# Fitting a minibinder to a CENP-V/GFA domain

A phenylalanine on a surface loop marked this binding site, forming an aromatic patch with nearby tyrosines. The target was a CENP-V/GFA domain-containing protein from leotiomyceta, and the sequence used may be a single domain of it.

Target sequence: MPSGGCFCGNVRISYQGEPKRKVRARPFYTTSFVSSKKANIRATQALCHCVDCRKISGSTYSTNILVAENDFTVSGSPKQISTTGENGNMITSYFCGDCGSTLWREGVGFPGLKIIKAGVMDDLYGLDNAKPEIEYYSERRVAWVPQIPGSDGMLKMGA

Starting binder sequence: PSKLYREVEAALDRALEAIREAAEDDDISDDEFDAVLDRQQRLALGLHAYAGMMTNDMKLLQKILNLVDDFNDKADALEDEFDEKMERLRAAQ

The predicted pose of the binder on its target:
């Protein structure tokens, strides 16, 4: 199971997000809010260019791992702060009170999901093999940051 | 909000069509089909999160979650159809 944690190590997280093995005849079953009865995908990686993600990460964008809440575990005592997102929904950030690392976010707008900050994960090999497929708020991408090849850009203001 | 629903529905329909075309391809390998299936199912999960970012309308969000469930059911059926085809091809050797 992929695992990670905050800079000081006091808060640890893990999730069951390994991609489906190539054994088609007997697919692995997991309980997932999004995948009702056959879990083919446990995790998806996405970039987010929104202002909140920039401020929370201290970077020009965030890299996120979307996991089903039933596949997510945490140890330690993270602190939390809730804000209203751009769509009006409350979203809560969980961070280590000792070192300040933000580990994941969640909110009523994303029922059943935990939004992990990919940079807190320990396994570089897993990160290298899970290329982001989606970029949220792509209209806010800083001009010198290229789009991930093959990703789908999602707009906040899709009028 | 109805625009969001139609956008997600269209993307899921395209994703399902991609899986169906792959399943019907007599020359596709198991690895190639797995890659198509994995890509489209990751897209479906991402569309759920996308919808959650775009609206605070919980009735609309629930309708979109139902689209994702329907997509998963149809994708599973196409995977089963592909597996059955491959069994028949192996048995005919």
């Amino acid at each position: 199971m992929p695992s990670g944690g905050c800079f000081c190590g006091n808060v640890r997280i893990s999730y069951q997000g390994e991609p489906k093995r190539k054994v088609r005849a007997r697919p692995f079953y997991t309980t997932s809010f999004v995948s009702s009865k056959k879990a083919n995908i446990r995790a998806t990686q996405a970039l987010c260019h929104c202002v909140d993600c920039r401020k929370i990460s201290g970077s020009t964008y965030s890299t996120n791992i979307l996991v089903a809440e039933n596949d997510f575990t945490v140890s330690g005592s993270p602190k939390q702060i809730s804000t209203t997102g751009e769509n009006g929904n409350m979203i809560t950030s969980y961070f280590c009170g000792d070192c300040g690392s933000t580990l994941w976010r969640e909110g009523v707008g994303f029922p059943g999901l935990k939004i992990i900050k990919a940079g807190v994960m320990d396994d570089l090999y897993g990160l290298d093999n899970a290329k982001p497929e989606i970029e949220y708020y792509s209209e806010r991408r800083v001009a010198w940051v290229p789009q991930i090849p093959g990703s789908d850009g999602m707009l906040k203001m899709g009028a | 909000p109805s625009k969001l629903y139609r956008e997600v529905e269209a993307a899921l329909d395209r994703a399902l069509e991609a899986i169906r075309e792959a399943a019907e391809d007599d020359d596709i390998s198991d690895d190639e089909f797995d890659a198509v299936l994995d890509r489209q199912q990751r897209l479906a999960l991402g569309l759920h999160a996308y919808a959650g970012m775009m609206t605070n309308d919980m009735k609309l969000l629930q309708k979109i979650l139902n689209l994702v469930d329907d997509f998963n059911d149809k994708a599973d059926a196409l995977e089963d159809e592909f597996d059955e085809k491959m069994e028949r091809l192996r048995a005919a050797q």

That phenylalanine was target F110. The binder, a 93-residue protein with three helices, met the site mainly through helix 2. Binder A49 and M53 rested on target F110, binder Y50 lay against target Y136, and the backbone around the end of that helix hydrogen-bonded to target N87 and N89.

All structures and changes in binding described here were computed, not measured. Each round edited the best design so far and was judged against it.

## Round 1: H48R

H48R, in helix 2, was predicted to be highly advantageous. The histidine had hydrogen-bonded to the backbone of target P111 and leaned on target P111 and L113. Arginine kept the hydrogen bond and the L113 contact. The binder shifted, bringing its E7, L43 and L47 against target M157, D152 and M154, respectively, while losing a hydrogen bond to target A43. Arginine's longer reach may have allowed a better seating. The edit was carried forward.

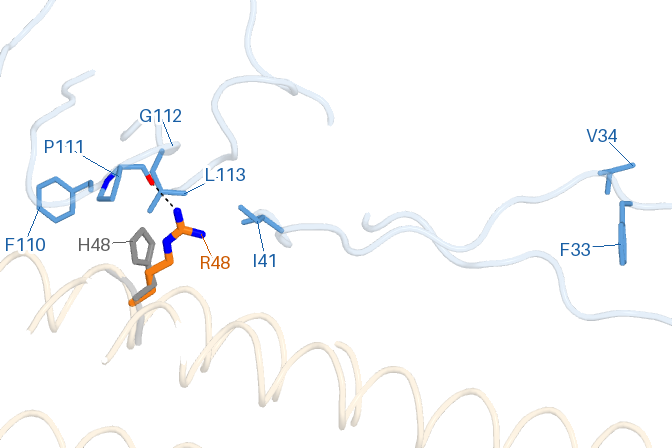
H48R near target F110, P111 and L113, with the old side chain in gray, the new one in orange and target residues in blue. These views use one predicted model apiece and draw its polar contacts as dashes; the discussion ignores those that don't recur across predictions.

## Round 2: Y50N+N56L+E79K

The predicted effect of Y50N+N56L+E79K was strongly negative, and the binder could not be placed reliably. Binder Y50 had covered target Y136 and M154, binder loop residue N56 had hydrogen-bonded to target N87, and binder E79 had paired with target R21. Losing the ring, losing the polar group or reversing the charge could each have hurt.

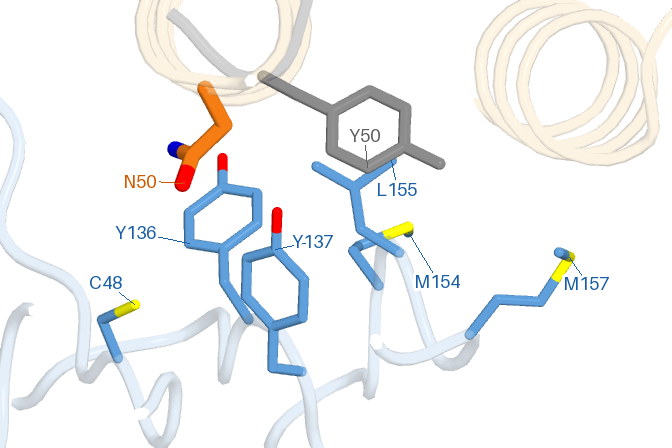
Y50N beside target Y136, Y137, M154 and L155.

## Round 3: K3R+F33L+R42P

K3R+F33L+R42P was computed to be very unfavorable. Binder position 3 lost its contact with target M157, while position 33 still only grazed target R24. Proline at binder position 42 gave up the salt bridge to target E133. Lacking an amide hydrogen, it may also have strained helix 2, although it was not tested alone.

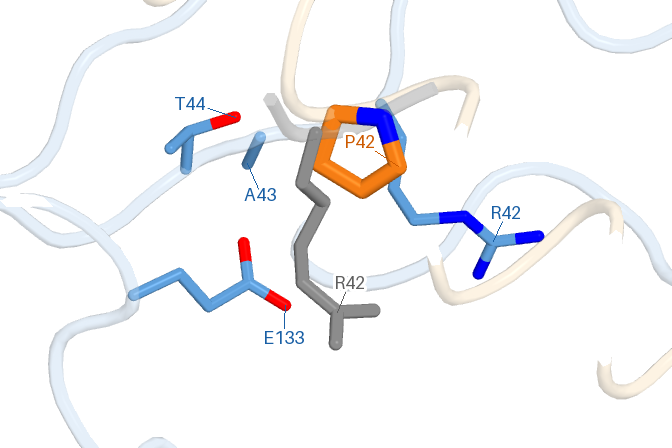
Binder edit R42P with target R42, T44 and E133.

## Round 4: R42K+M54Q+L65I

R42K+M54Q+L65I was predicted to be advantageous. Binder K42 lay along target R42, T44 and E133 without the earlier salt bridge. Binder Q54 replaced methionine's packing with a hydrogen bond to target Y137, and binder I65, in helix 3, settled against target P111, which leucine had hardly reached. The polar bond and the closer nonpolar fit were both plausible contributors. All three edits were kept.

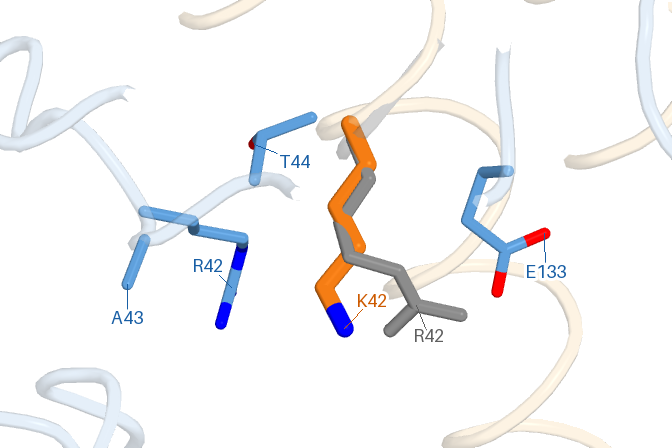
Binder edit R42K alongside target R42, T44 and E133.

## Round 5: E87N

E87N was predicted to be tolerated, with no real change. The glutamate in helix 3 had no lasting partner, whereas asparagine touched target A25 and R26. An added contact was evidently not enough to improve the design, and the edit was dropped.

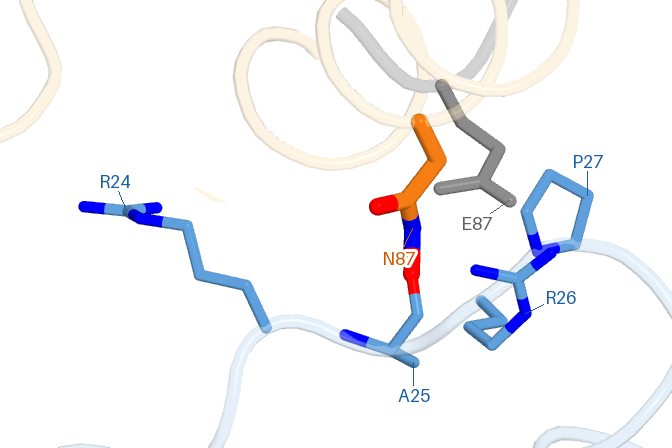
E87N near target R24, A25 and R26.

## Round 6: L37E+L47Y+E79W

The predicted effect of L37E+L47Y+E79W was neutral. Binder E37 found no steady partner, and binder Y47 kept target M154 but lost M157. Binder W79 exchanged a salt bridge with target R24 for packing against target K22 and R24, whose long side chains can lie across an aromatic ring. Gains and losses may have cancelled, and the round 4 design stayed.

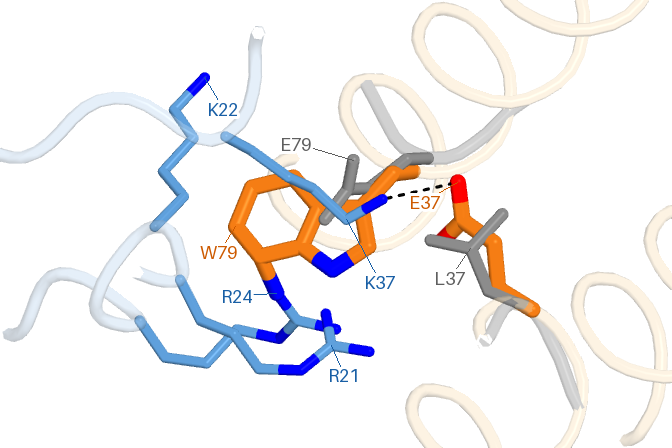
E79W and L37E with target R21, K22, R24 and K37.

## Round 7: K42Y+A49S+R90Y

K42Y+A49S+R90Y was computed to be unfavorable. Binder Y42 kept lysine's neighbors, binder S49 still met target F110, and binder Y90 reached target R26. These contacts did not explain the decline. One possibility was the cost of burying serine's hydroxyl against a nonpolar ring.

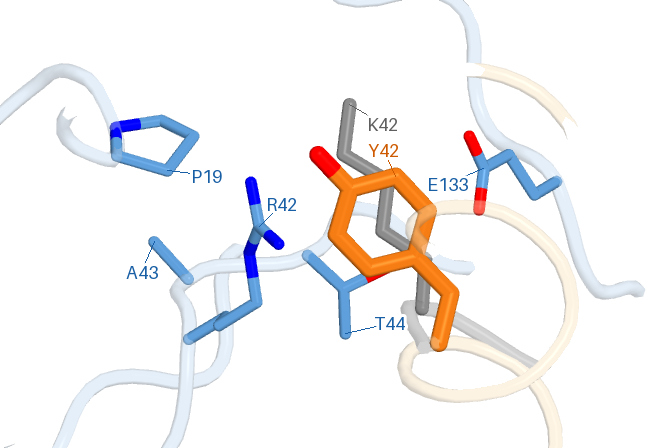
K42Y among target P19, R42, T44 and E133.

## Round 8: D69W

D69W was predicted to be severely damaging, leaving no dependable binding pose. The aspartate in helix 3 had made no steady contact with the target, so no lost interaction accounted for this. The bulky tryptophan may have crowded the target near A39 and I41, or disturbed the binder itself.

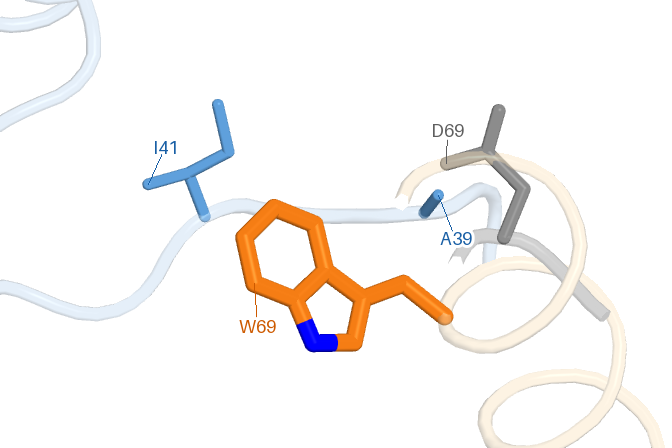
D69W laid onto the earlier design's pose, next to target A39 and I41.

## Round 9: Q41A+A49V+R90K

Q41A+A49V+R90K was predicted to be tolerated but brought no gain. Binder A41 lost glutamine's hydrogen bond to target R42, binder V49 reached target Y136 as well as F110, and binder K90 had no stable partner. Salt bridges to target K22 and R24 also disappeared, suggesting that they mattered little or that the valine compensated. The edits were set aside.

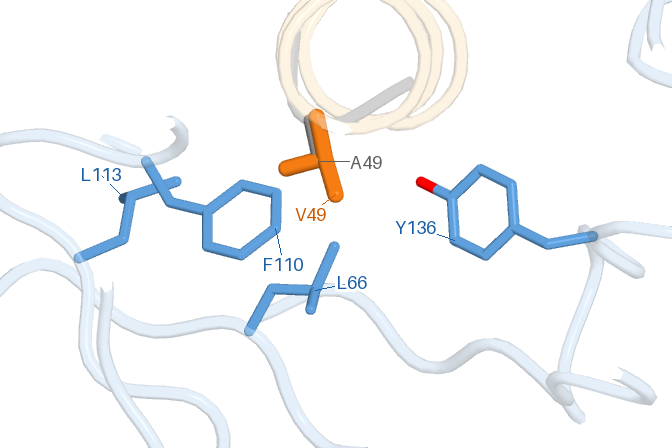
A49V with target L66, F110, L113 and Y136.

## Round 10: G52I

G52I had a large negative predicted effect. The glycine, late in helix 2, had hydrogen-bonded through its backbone to target N87 and N89. Isoleucine lost those bonds and pressed on target F110 instead. The binder moved, and its D38 and Q41 let go of target R42. Having no side chain probably let glycine bring the backbone close to the asparagines.

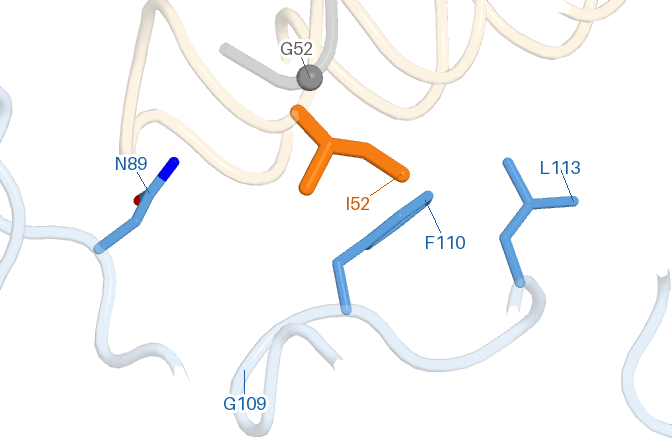
G52I near target N89, G109 and F110.

## Round 11: Q41D+Y50V+M53I

Q41D+Y50V+M53I was computed to be highly unfavorable, and no trustworthy pose emerged. Binder Y50 and M53 had together covered target F110, Y136, L155 and M157, and shorter, branched side chains may have left that surface poorly filled. Binder Q41 had bonded to target R42. Losing that bond was tolerated in round 9, though aspartate could have carried its own cost.

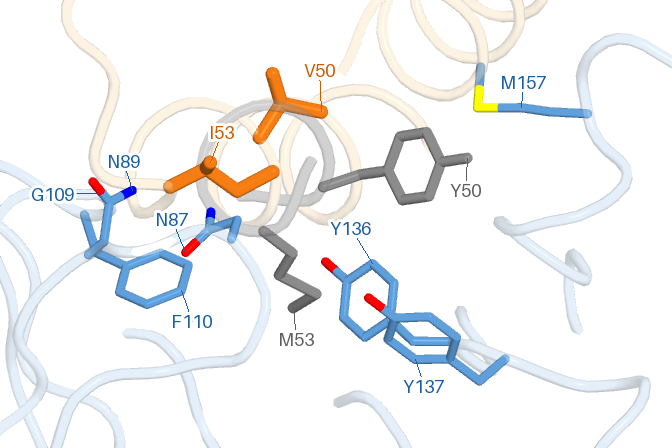
M53I and Y50V laid onto the earlier design's pose, with target N87, F110, Y136 and Y137.

## Round 12: V8I+A49V+M58Q

V8I+A49V+M58Q was computed to be neutral. Binder I8 only brushed target M157, and binder Q58 stayed at the fringe of target N89 and V108. Binder V49 nestled among target L66, F110 and Y136. As in round 9, valine seemed to fit without an evident benefit, and the best design so far was unchanged.

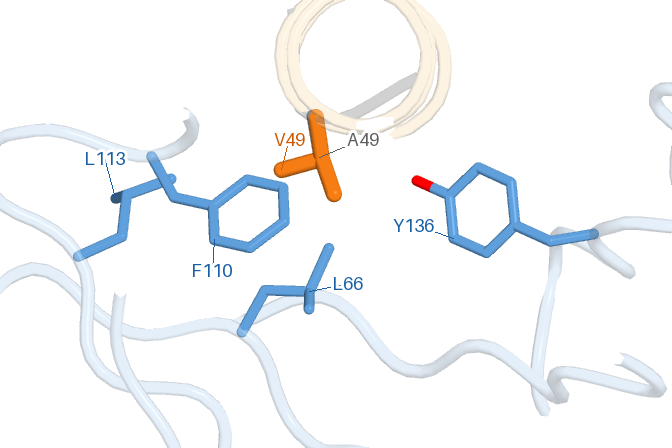
A49V amid target L66, F110, L113 and Y136.

## Round 13: E7A+L47K+D83I

E7A+L47K+D83I was predicted to be very damaging, with no reliable placement of the binder. Binder E7 had been marginal, but binder L47 had rested on target M154 and M157, an oily surface ill suited to lysine's charge. Binder D83 had formed salt bridges with target K22 and R24, which isoleucine could not make. The edits' separate effects remained unknown.

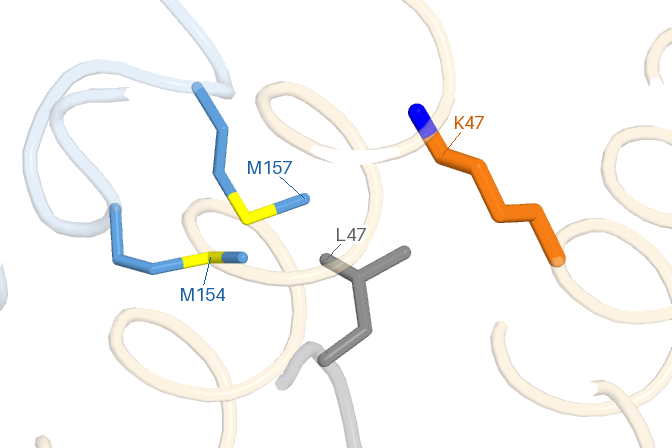
L47K laid onto the earlier design's pose, beside target M154 and M157.

## Round 14: R48H

The predicted effect of R48H, which undid the first edit, was strongly negative. Histidine still bonded to the backbone of target P111 and also touched target L113. Yet the pose shifted, separating binder Y50 from target M157 and breaking the bond between binder Q54 and target Y137. Together with round 1, this suggested that arginine mattered through how it positioned the helix, and it was retained.

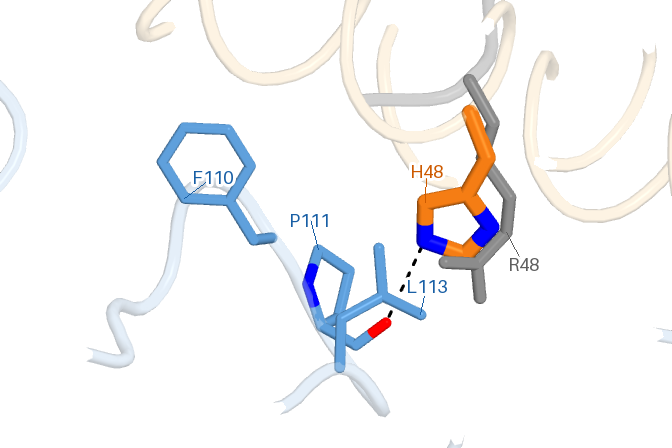
R48H with target F110, P111 and L113.

## Round 15: A15L+Q40N+R90E

A15L+Q40N+R90E was computed to be favorable. Binder positions 15 and 40 made no steady target contact before or after, and position 90 went from skimming target A25 to skimming target R24. Elsewhere, binder E7 gained target L155. The contacts explained little, though leucine might have firmed up the binder's fold and glutamate might have suited the basic target surface nearby. The edits were carried forward.

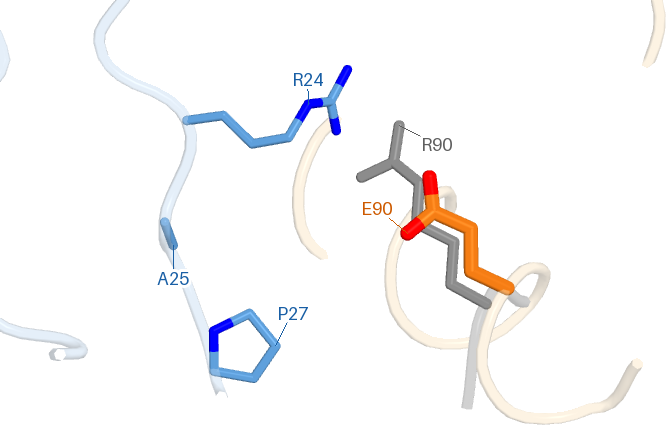
R90E near target R24, A25 and P27.

## Round 16: D30E+K42A+M53F

D30E+K42A+M53F was predicted to be damaging. Binder E30 met target R24 more closely, and binder F53 kept all of methionine's partners. Binder A42, however, lost the salt bridge that lysine had by then formed with target E18, along with packing against target R42. That loss, or a poorer fit of the rigid ring at position 53, could have been responsible.

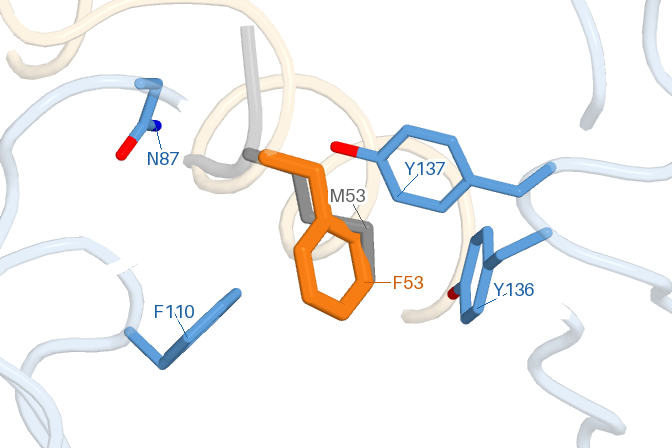
M53F among target N87, F110, Y136 and Y137.

## Round 17: D38G+L43A+L45A

D38G+L43A+L45A was computed to be very unfavorable and gave no credible pose. Binder D38 had paired with target R42, binder L43 had covered target I134, D152 and M154, and binder L45 had met target I41 and L113. Trimming them together probably removed much of the grip of helix 2, and glycine may also have loosened the helix.

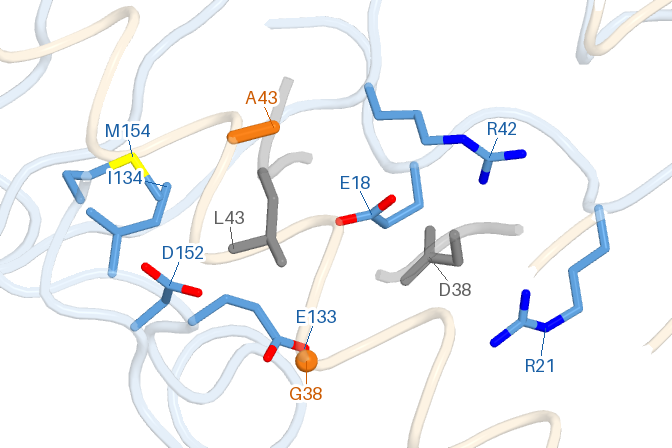
L43A and D38G laid onto the earlier design's pose, with target R42, I134, D152 and M154.

## The overall best design

The best design came from round 15 and was predicted to be far more favorable than the start, with a confidently modelled interface. It carried A15L+Q40N+R42K+H48R+M54Q+L65I+R90E.

Final binder sequence: PSKLYREVEAALDRLLEAIREAAEDDDISDDEFDAVLDRNQKLALGLRAYAGMQTNDMKLLQKIINLVDDFNDKADALEDEFDEKMERLEAAQ

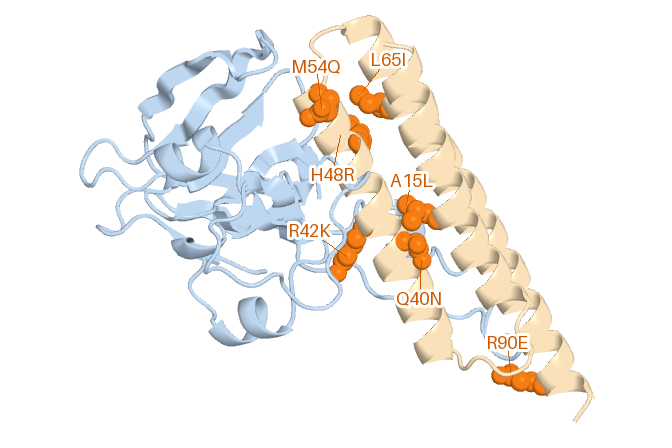
The whole final complex, with the target in pale blue, the binder in pale orange and side chains that differ from the start as orange spheres.

## What this target wants from a binder

The predictions favored an interface carried by helix 2. The clearest evidence came from single edits: arginine rather than histidine at binder position 48, bonded to the backbone of target P111, and glycine at position 52, close to target N87 and N89.

Combined edits pointed less directly to sizeable nonpolar or aromatic side chains at binder positions 43, 45, 47, 50 and 53, covering target I41, F110, L113, Y136 and M154. Alanine or valine suited position 49. The favored design also set binder K42 against target E18, Q54 against target Y137 and I65 against target P111, with acidic binder residues facing target K22, K37 and R42.

The predictions disfavored bulk at binder position 52 and tryptophan at 69. With less certainty, they argued against proline within helix 2, a charge at 47, and shrinking the side chains that covered the target's nonpolar surface.